# Mutating a nanobody against a 2Fe-2S protein from Cyanophyceae

A lysine reaches out from a beta strand of the target, carrying a positive charge among valine, leucine and isoleucine side chains. It belongs to a 2Fe-2S iron-sulfur cluster-binding protein from Cyanophyceae, and the binder facing it is a 121-residue nanobody. All structures and binding outcomes here are computed predictions, not measurements.

Target sequence: MSVNIKFVLPSGETFLLSGEEGESLLQLKQSYPSELNDLECACEGSLACSTCHVIVDKIHYPMTGEISDEENDMLDLAPKVTATSRLGCQVKLTKQLEGAIFTIPSNNRNTSLSSR

Starting nanobody: QVQLQESGGGLVQAGGSLRLSCAASGTTVSANYMGWYRQAPGKEREFVAAIDRDGTIYYADSVKGRFTISRDNAKNTVYLQMNSLKPEDTAVYYCAVLVLSYLDSSSDLYWGQGTQVTVSS

Predicted complex (target, then binder):
């Protein structure tokens, strides 16, 4: 079953994207590499990095599933972590997430690239 | 203060129709993500329909084709037109507003008090 969600990029640009139930946001990035270029996912889901960090809207955050101790430890090291942050590789699409908004935090870039 | 007031619930026969209203104060419906959710006794609250700021509309598969979400910006109100109602649509229906800040990626969530919809066979 498809699930429709929005991503907000660091630029403020938004994309409405469609994924399949059971796919992670990492798998979704693999389907939309141009649109989700700012979502790096460097460790490919191994919980060895925080580059798949997304901020989840407050309606849908409790619907994203439980956070493991390993994910929490990695999030504690992430820049710009918030109360509704997740690592995208750990978030799987479900029907409950229809209409969810995921924000990619700014500043995967050094300070010389942009000011926003 | 952001406040949401649902209305329009009631008892209806299967196959019938109801229109729910969600009147907002303290915020503007067109500036925010607005959603309808429902909760039947003993079940988790589930998504029904939503309309985002840019007019993007979402529906749960179970209501697609039967329910229509809309908004009237002049009345600052969101509607849920429910047609072809089934007994499994029986629930308390809640309106939600998600107030988003692009600048700091924060969101604030507000719920209405709910309106009961009962569909008899």
């Amino acid at each position: 079953m498809s699930v429709n969600i929005k991503f907000v990029l660091p630029s403020g640009e938004t994309f409405l994207l469609s994924g399949e139930e059971g796919e992670s946001l990492l798998q979704l990035k693999q389907s939309y590499p141009s649109e989700l270029n700012d979502l790096e996912c460097a460790c490919e889901g191994s919980l060895a990095c925080s580059t798949c960090h997304v901020i989840v809207d407050k309606i849908h955050y409790p619907m994203t599933g439980e956070i493991s101790d390993e994910e929490n430890d990695m999030l504690d090291l992430a820049p710009k972590v918030t109360a509704t942050s997740r690592l995208g590789c750990q978030v799987k699409l479900t029907k409950q997430l229809e209409g969810a908004i995921f924000t990619i935090p700014s500043n995967n870039r050094n300070t010389s690239l942009s000011s926003r | 203060q952001v406040q949401l007031q649902e209305s329009g619930g009631g008892l209806v026969q299967a196959g019938g129709s109801l229109r729910l209203s969600c009147a907002a104060s303290g915020t503007t419906v067109s500036a925010n993500y607005m959603g309808w959710y429902r909760q039947a006794p003993g079940k988790e609250r589930e998504f029904v329909a939503a309309i985002d700021r840019d007019g993007t509309i979402y529906y749960a598969d179970s209501v697609k084709g039967r329910f229509t979400i809309s908004r009237d910006n002049a009345k600052n109100t969101v509607y849920l037109q429910m047609n072809s109602l089934k007994p499994e649509d029986t629930a308390v229906y809640y309106c939600a507003v998600l107030v988003l800040s692009y600048l700091d990626s924060s969101s604030d969530l507000y719920w209405g008090q709910g309106t009961q919809v009962t569909v008899s066979s």

Residues are numbered sequentially along each chain, not by an antibody scheme. That lysine is target Lys6, which initially meets Asp52, Asp54 and Thr56 in CDR2, the nanobody's second binding loop. CDR3 lies against a target loop containing Asp57, Lys58 and Ile59. Each design mutates the parent sequence, meaning the best one so far, and is compared with it.

## p.Leu109Asp

Does the p.Leu109Asp design hold on to the target more tightly? Seemingly not; its predicted grip loosens sharply. In the parent sequence, CDR3's Leu109 rests against target Lys58 and Ile59, whereas the mutant cannot be placed reliably. Aspartate could in principle pair with the lysine, but this spot probably needs a hydrophobic side chain to cover the isoleucine and the lysine's carbon stem.

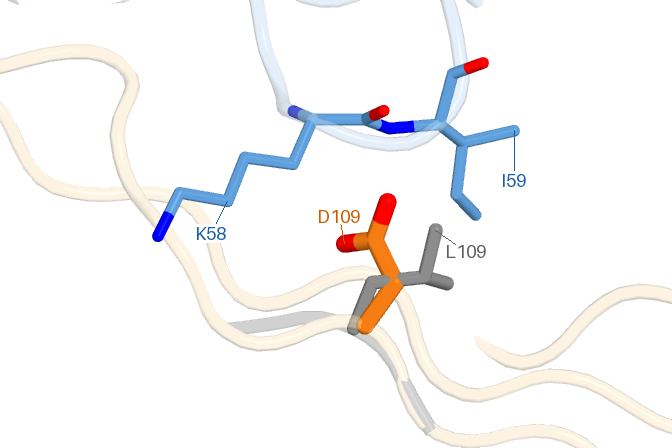
The p.Leu109Asp mutation is laid onto the earlier pose, with the old side chain gray, the new one orange, and target Lys58 and Ile59 blue. Dashes in these pictures mark polar contacts in a single prediction; the text follows the consensus of the predictions, so the two can differ.

## p.Tyr102Ser

Does p.Tyr102Ser make the nanobody a weaker binder? No, it is predicted to be a stronger one. Tyr102 in CDR3 leans on target Val8, while serine finds no lasting partner. Losing a contact does not explain the gain, though the bulky ring may have been awkward for the loop to accommodate. Ser102 joins the parent sequence.

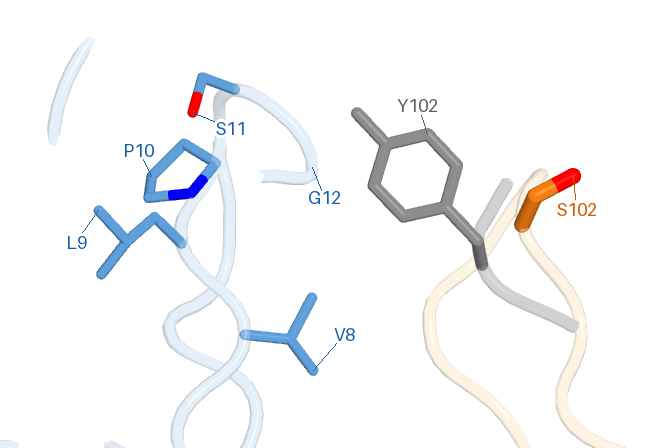
The p.Tyr102Ser mutation appears beside the target stretch from Val8 to Gly12.

## p.Ser107Glu

Does p.Ser107Glu leave binding unchanged? No, predicted binding goes down. Ser107 in CDR3 hydrogen-bonds to target Lys58 through its own backbone and also bonds to the lysine's backbone. Glutamate keeps only the former link and presses against target Asp57, where like charges probably repel. The salt bridge from binder Asp108 to target Lys58 also disappears, as does packing by binder Thr56 and Ser105. A new hydrogen bond between binder Tyr37 and target His60 apparently cannot compensate.

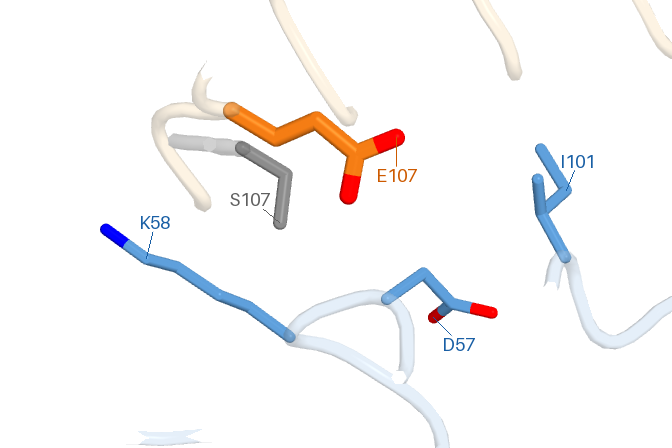
The p.Ser107Glu mutation is shown with target Asp57, Lys58 and Ile101.

## p.Asp52Met + p.Leu109Asp

Does p.Asp52Met + p.Leu109Asp compromise binding relative to the parent sequence? Yes, severely, according to the prediction. Methionine cannot replace Asp52's salt bridge to target Lys6, and Asp109 removes the leucine that covers target Lys58 and Ile59. No dependable pose emerges. Since p.Leu109Asp is very damaging alone, methionine's share is unknown.

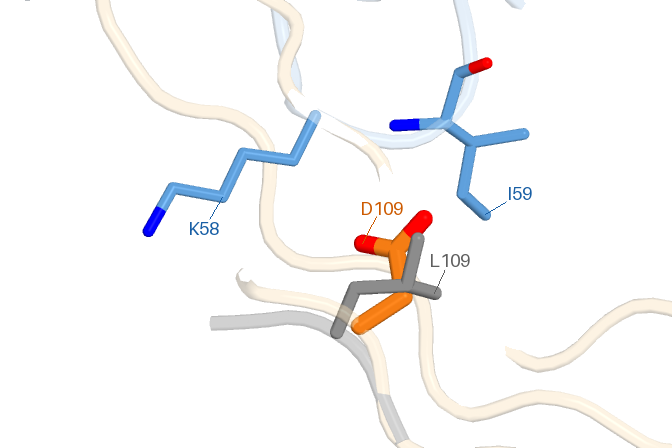
The p.Leu109Asp mutation is overlaid on the earlier pose beside target Lys58 and Ile59.

## p.Asp52Gly

Is p.Asp52Gly tolerated without loss of affinity? No, much of the predicted affinity is lost. Glycine removes the CDR2 carboxylate that pairs with target Lys6, and the nanobody's placement becomes uncertain. This suggests that the salt bridge is an anchor, although glycine's flexibility may also unsettle the loop.

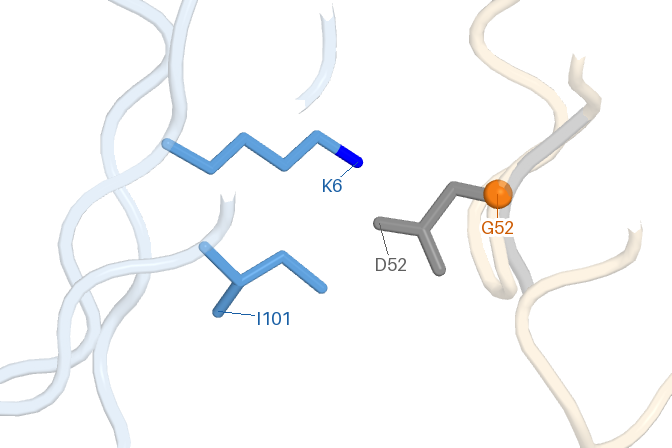
The p.Asp52Gly mutation is laid onto the earlier pose near target Lys6 and Ile101.

## p.Leu98Val

Does p.Leu98Val give a tighter hold on the target? Seemingly not; the modelled hold is far looser. Leu98 in CDR3 nestles against target Asp57 and Ile59, and with valine there is no convincing bound arrangement. Valine is hydrophobic too, but it is shorter and branches closer to the backbone, so reach and shape appear to matter here.

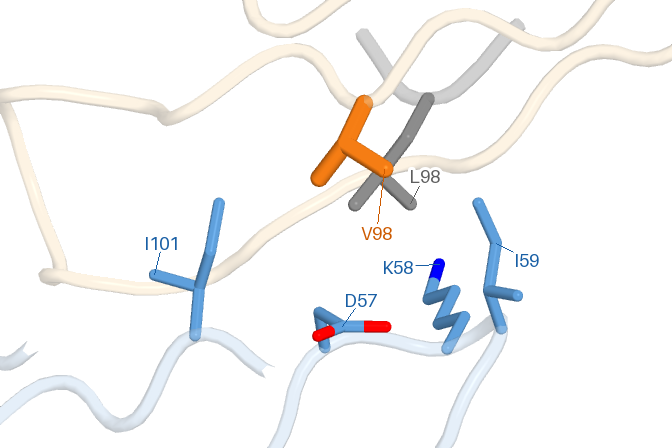
The p.Leu98Val mutation is drawn with target Asp57, Lys58, Ile59 and Ile101.

## p.Tyr59Val + p.Ser107His

Does p.Tyr59Val + p.Ser107His make a weaker binder? Yes, one predicted to be much weaker. The nanobody's Tyr59, in CDR2, only grazes target Glu98, while its Ser107 hydrogen-bonds with target Lys58. The mutant has no trustworthy pose. Histidine may be too large for that close approach, as glutamate may have been, but the effects of the two mutations cannot be separated.

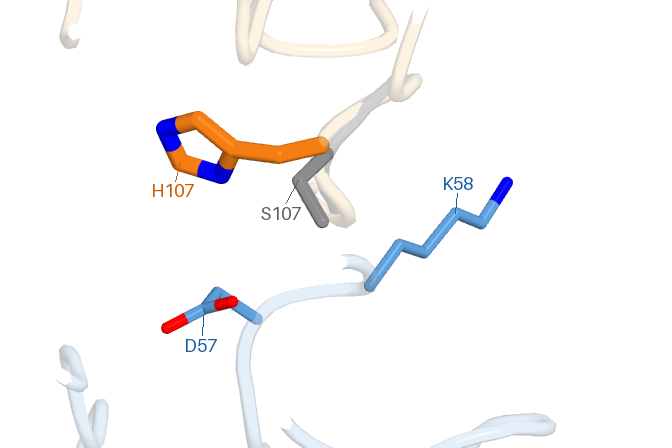
The p.Ser107His mutation is superimposed on the earlier pose beside target Asp57 and Lys58.

## p.Tyr58Phe + p.Leu109Asp

Does binding stay the same with p.Tyr58Phe + p.Leu109Asp? No, computed binding falls steeply. In CDR2, Phe58 keeps tyrosine's contacts with target Asn4, Leu16, Glu98 and Gly99 and adds Lys6. Asp109, however, lets go of target Lys58 and Ile59. That isoleucine also loses binder Tyr33, while gaining binder Trp111. The aspartate is the likelier cause, given its effect alone.

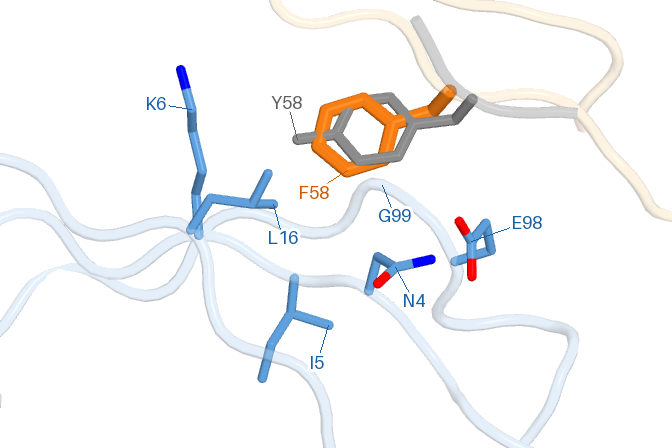
The p.Tyr58Phe mutation is shown among target Asn4, Lys6, Leu16, Glu98 and Gly99.

## p.Asp54Pro + p.Tyr58Val

Does p.Asp54Pro + p.Tyr58Val compromise binding? Yes, the predicted loss is large. Proline removes Asp54's salt bridge to target Lys6 and constrains the CDR2 backbone. Valine lacks the broad ring that Tyr58 spreads over target Asn4, Leu16, Glu98 and Gly99. Either could explain why the complex no longer settles into a clear arrangement.

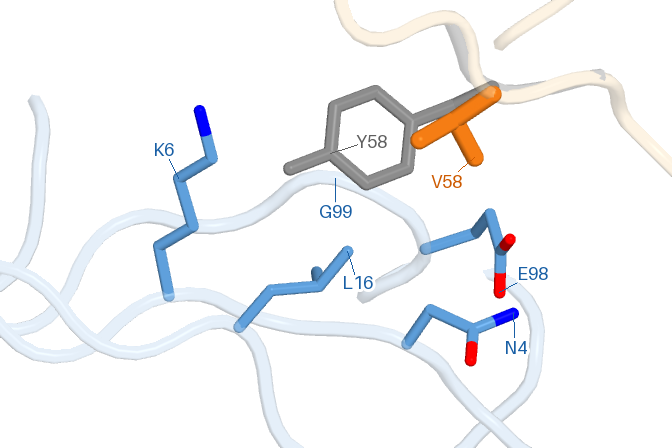
The p.Tyr58Val mutation is laid onto the earlier pose with target Asn4, Lys6, Leu16, Glu98 and Gly99.

## p.Leu100Tyr

Is p.Leu100Tyr tolerated without loss of affinity? Yes, predicted affinity is about the same. Leu100 in CDR3 only brushes target Ile101, and tyrosine makes similarly light contact with target Asp57 and Ile101. Binder Tyr37 gains contacts with target His60 and Met63, and binder Ala96 with target Ile59, but binder Ser107 loses its bond to the backbone of target Lys58. These shifts may cancel out, and the parent sequence keeps leucine.

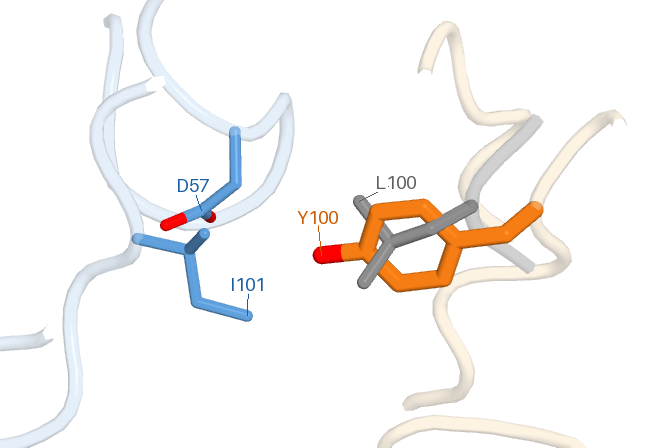
The p.Leu100Tyr mutation appears with target Asp57 and Ile101.

## p.Ala96Arg

Does the p.Ala96Arg design grip the target more tightly? Seemingly not; its computed grip is far weaker. Ala96 sits at the base of CDR3, just within reach of target Ile59. With arginine, no reliable pose is found, plausibly because a long, charged side chain crowds the packing around that isoleucine. A faint contact need not mean spare room.

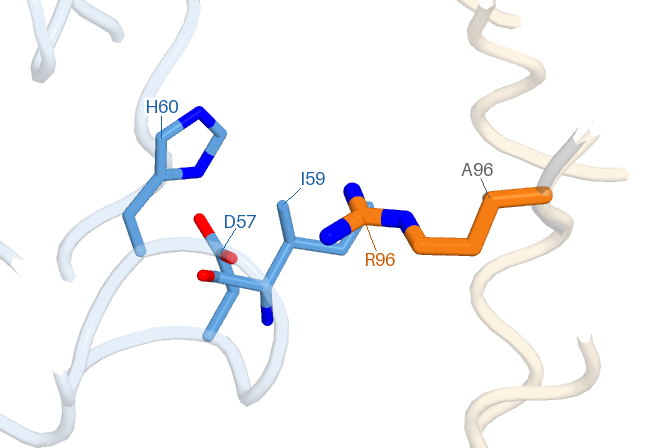
The p.Ala96Arg mutation is overlaid on the earlier pose near target Asp57, Ile59 and His60.

## p.Thr56Gln + p.Asp108Glu

Does p.Thr56Gln + p.Asp108Glu weaken the binder? No, predicted binding is essentially unchanged. In CDR2, Gln56 trades threonine's hydrogen bond and packing with target Lys6 for contact with target Leu16. In CDR3, Glu108 preserves the salt bridge to target Lys58. Binder Asp54 gains a hydrogen bond to target Thr14, while binder Tyr33 loses its hold on target Gly99. The exchanges seem to balance, and neither mutation is kept.

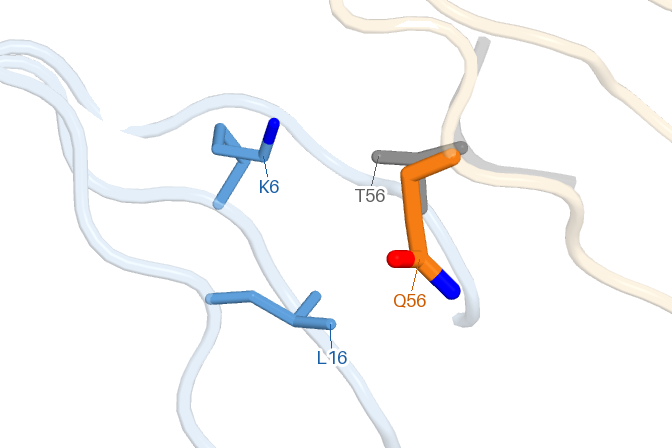
The p.Thr56Gln mutation is drawn with target Lys6 and Leu16.

## p.Arg53Trp

Does p.Arg53Trp leave binding unchanged? No, predicted binding goes up. Arg53 in CDR2 hardly reaches target Ile101, whereas tryptophan lies across target Lys6, Val8 and Ile101. Its broad ring probably suits this largely nonpolar patch, and removing a positive charge near the lysine may help too. Binder Asp54 gains a hydrogen bond to target Thr14, although binder Thr56 and Tyr58 give up some packing. Trp53 joins Ser102 in the parent sequence.

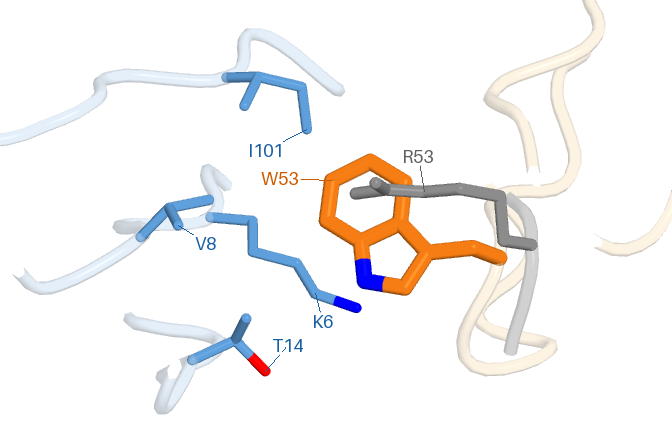
The p.Arg53Trp mutation is shown with target Lys6, Val8, Thr14 and Ile101.

## p.Leu109Asp with Trp53 in place

Does p.Leu109Asp compromise binding relative to this updated parent sequence? Yes, modelled binding suffers badly. Without leucine against target Lys58 and Ile59, the nanobody again has no well-defined position. The added packing in CDR2 apparently cannot stand in for this CDR3 contact.

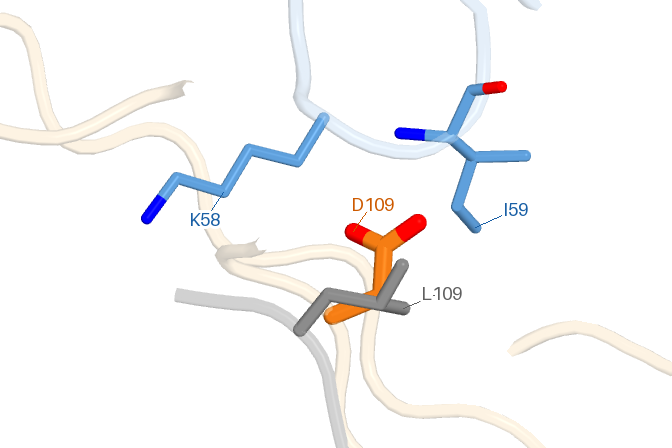
The p.Leu109Asp mutation is superimposed on the earlier pose next to target Lys58 and Ile59.

## p.Asp52Gly + p.Asp54Val

Is p.Asp52Gly + p.Asp54Val tolerated without loss of affinity? No, expected affinity drops greatly. Both aspartates form salt bridges with target Lys6, and Asp54 also hydrogen-bonds to target Thr14. Neither replacement side chain can do this, and the pose becomes uncertain. The result fits a need for negative charge here, but p.Asp52Gly is already very damaging alone, so Asp54's contribution stays unresolved.

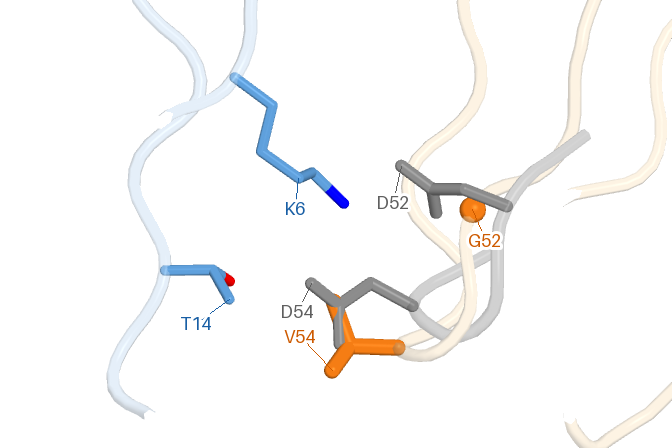
The p.Asp52Gly + p.Asp54Val mutations appear beside target Lys6 and Thr14.

## p.Thr56Asp + p.Tyr58Phe

Does the p.Thr56Asp + p.Tyr58Phe design hold on more tightly? Seemingly yes; predicted binding improves. Asp56 turns threonine's hydrogen bond with target Lys6 into a salt bridge and still touches target Leu16. Phe58 retains the ring's contacts with target Leu16 and Gly99 and picks up Asn4, while binder Leu100 settles against target Ile101. Better charge pairing is a plausible reason, but neither mutation is tested alone. Both enter the parent sequence.

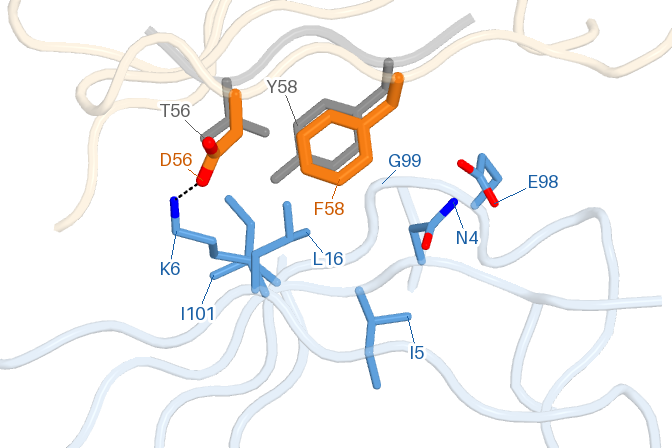
The p.Thr56Asp + p.Tyr58Phe mutations are shown with target residues including Asn4, Lys6, Leu16 and Gly99.

## p.Tyr33Pro + p.Asp104Ile

Does p.Tyr33Pro + p.Asp104Ile make the nanobody a weaker binder? Yes, far weaker in the prediction. Tyr33 in CDR1 hydrogen-bonds to the backbone of target Gly99 and lies against Gly99 and Ile101; proline keeps only the Ile101 contact. In CDR3, Asp104 merely skims target Ile55 and Thr82, whereas Ile104 meets target Val8 and bonds through its backbone to target Thr103. Binder Leu100 and Ser105 lose their packing, while binder Trp111 reaches target Ile59. Losing the tyrosine may outweigh the gains, though a rearranged CDR3 could also be responsible.

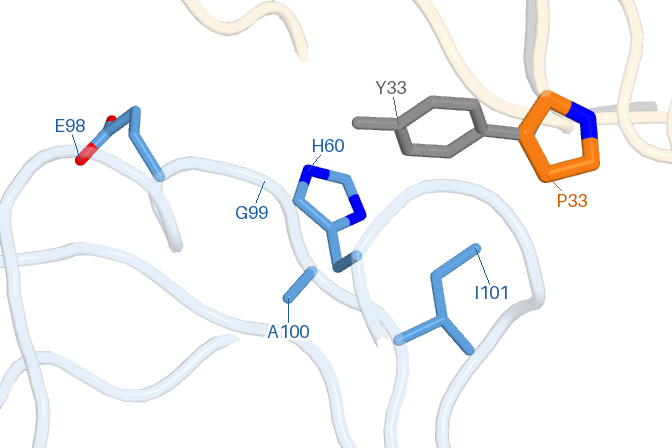
The p.Tyr33Pro mutation is drawn with target His60 and the target stretch from Glu98 to Ile101.

## The resulting nanobody

The best design carries p.Arg53Trp + p.Thr56Asp + p.Tyr58Phe + p.Tyr102Ser. It is predicted to bind far better than the starting nanobody, with a confidently modelled interface.

Final sequence: QVQLQESGGGLVQAGGSLRLSCAASGTTVSANYMGWYRQAPGKEREFVAAIDWDGDIFYADSVKGRFTISRDNAKNTVYLQMNSLKPEDTAVYYCAVLVLSSLDSSSDLYWGQGTQVTVSS

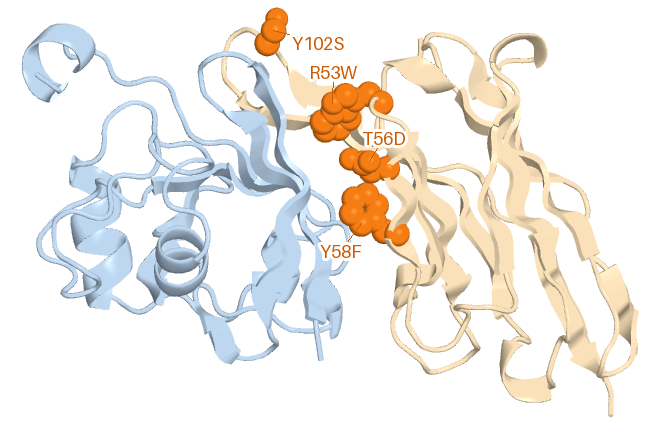
The whole final complex shows the target in pale blue, the binder in pale orange and the mutated side chains as orange spheres.

## What this target wants from a binder

Around target Lys6, the predictions favor acidic side chains flanked by aromatic rings. Binder Asp52, Asp54 and Asp56 pair with its charge, with the clearest evidence for Asp52. Binder Trp53 covers target Val8 and Ile101, Phe58 lies over target Asn4 and Leu16, and Tyr33 bonds to the backbone of target Gly99.

At the target's Asp57 to Ile59 loop, they favor leucines at binder positions 98 and 109, a small hydrogen-bonding serine at 107 and an acid at 108. The nanobody framework adds Tyr37 against target Ile59, Phe47 against target Glu98 and Asp61 paired with target Lys95, although no mutation tests these. At binder position 102, serine is preferred to tyrosine despite making no steady contact.

The predictions argue against stripping the acid from binder position 52, shortening Leu98, or placing aspartate at 109, arginine at 96 or glutamate at 107. They favor keeping both regions intact, with charge matched at target Lys6 and well-fitted hydrophobic side chains over target Ile59.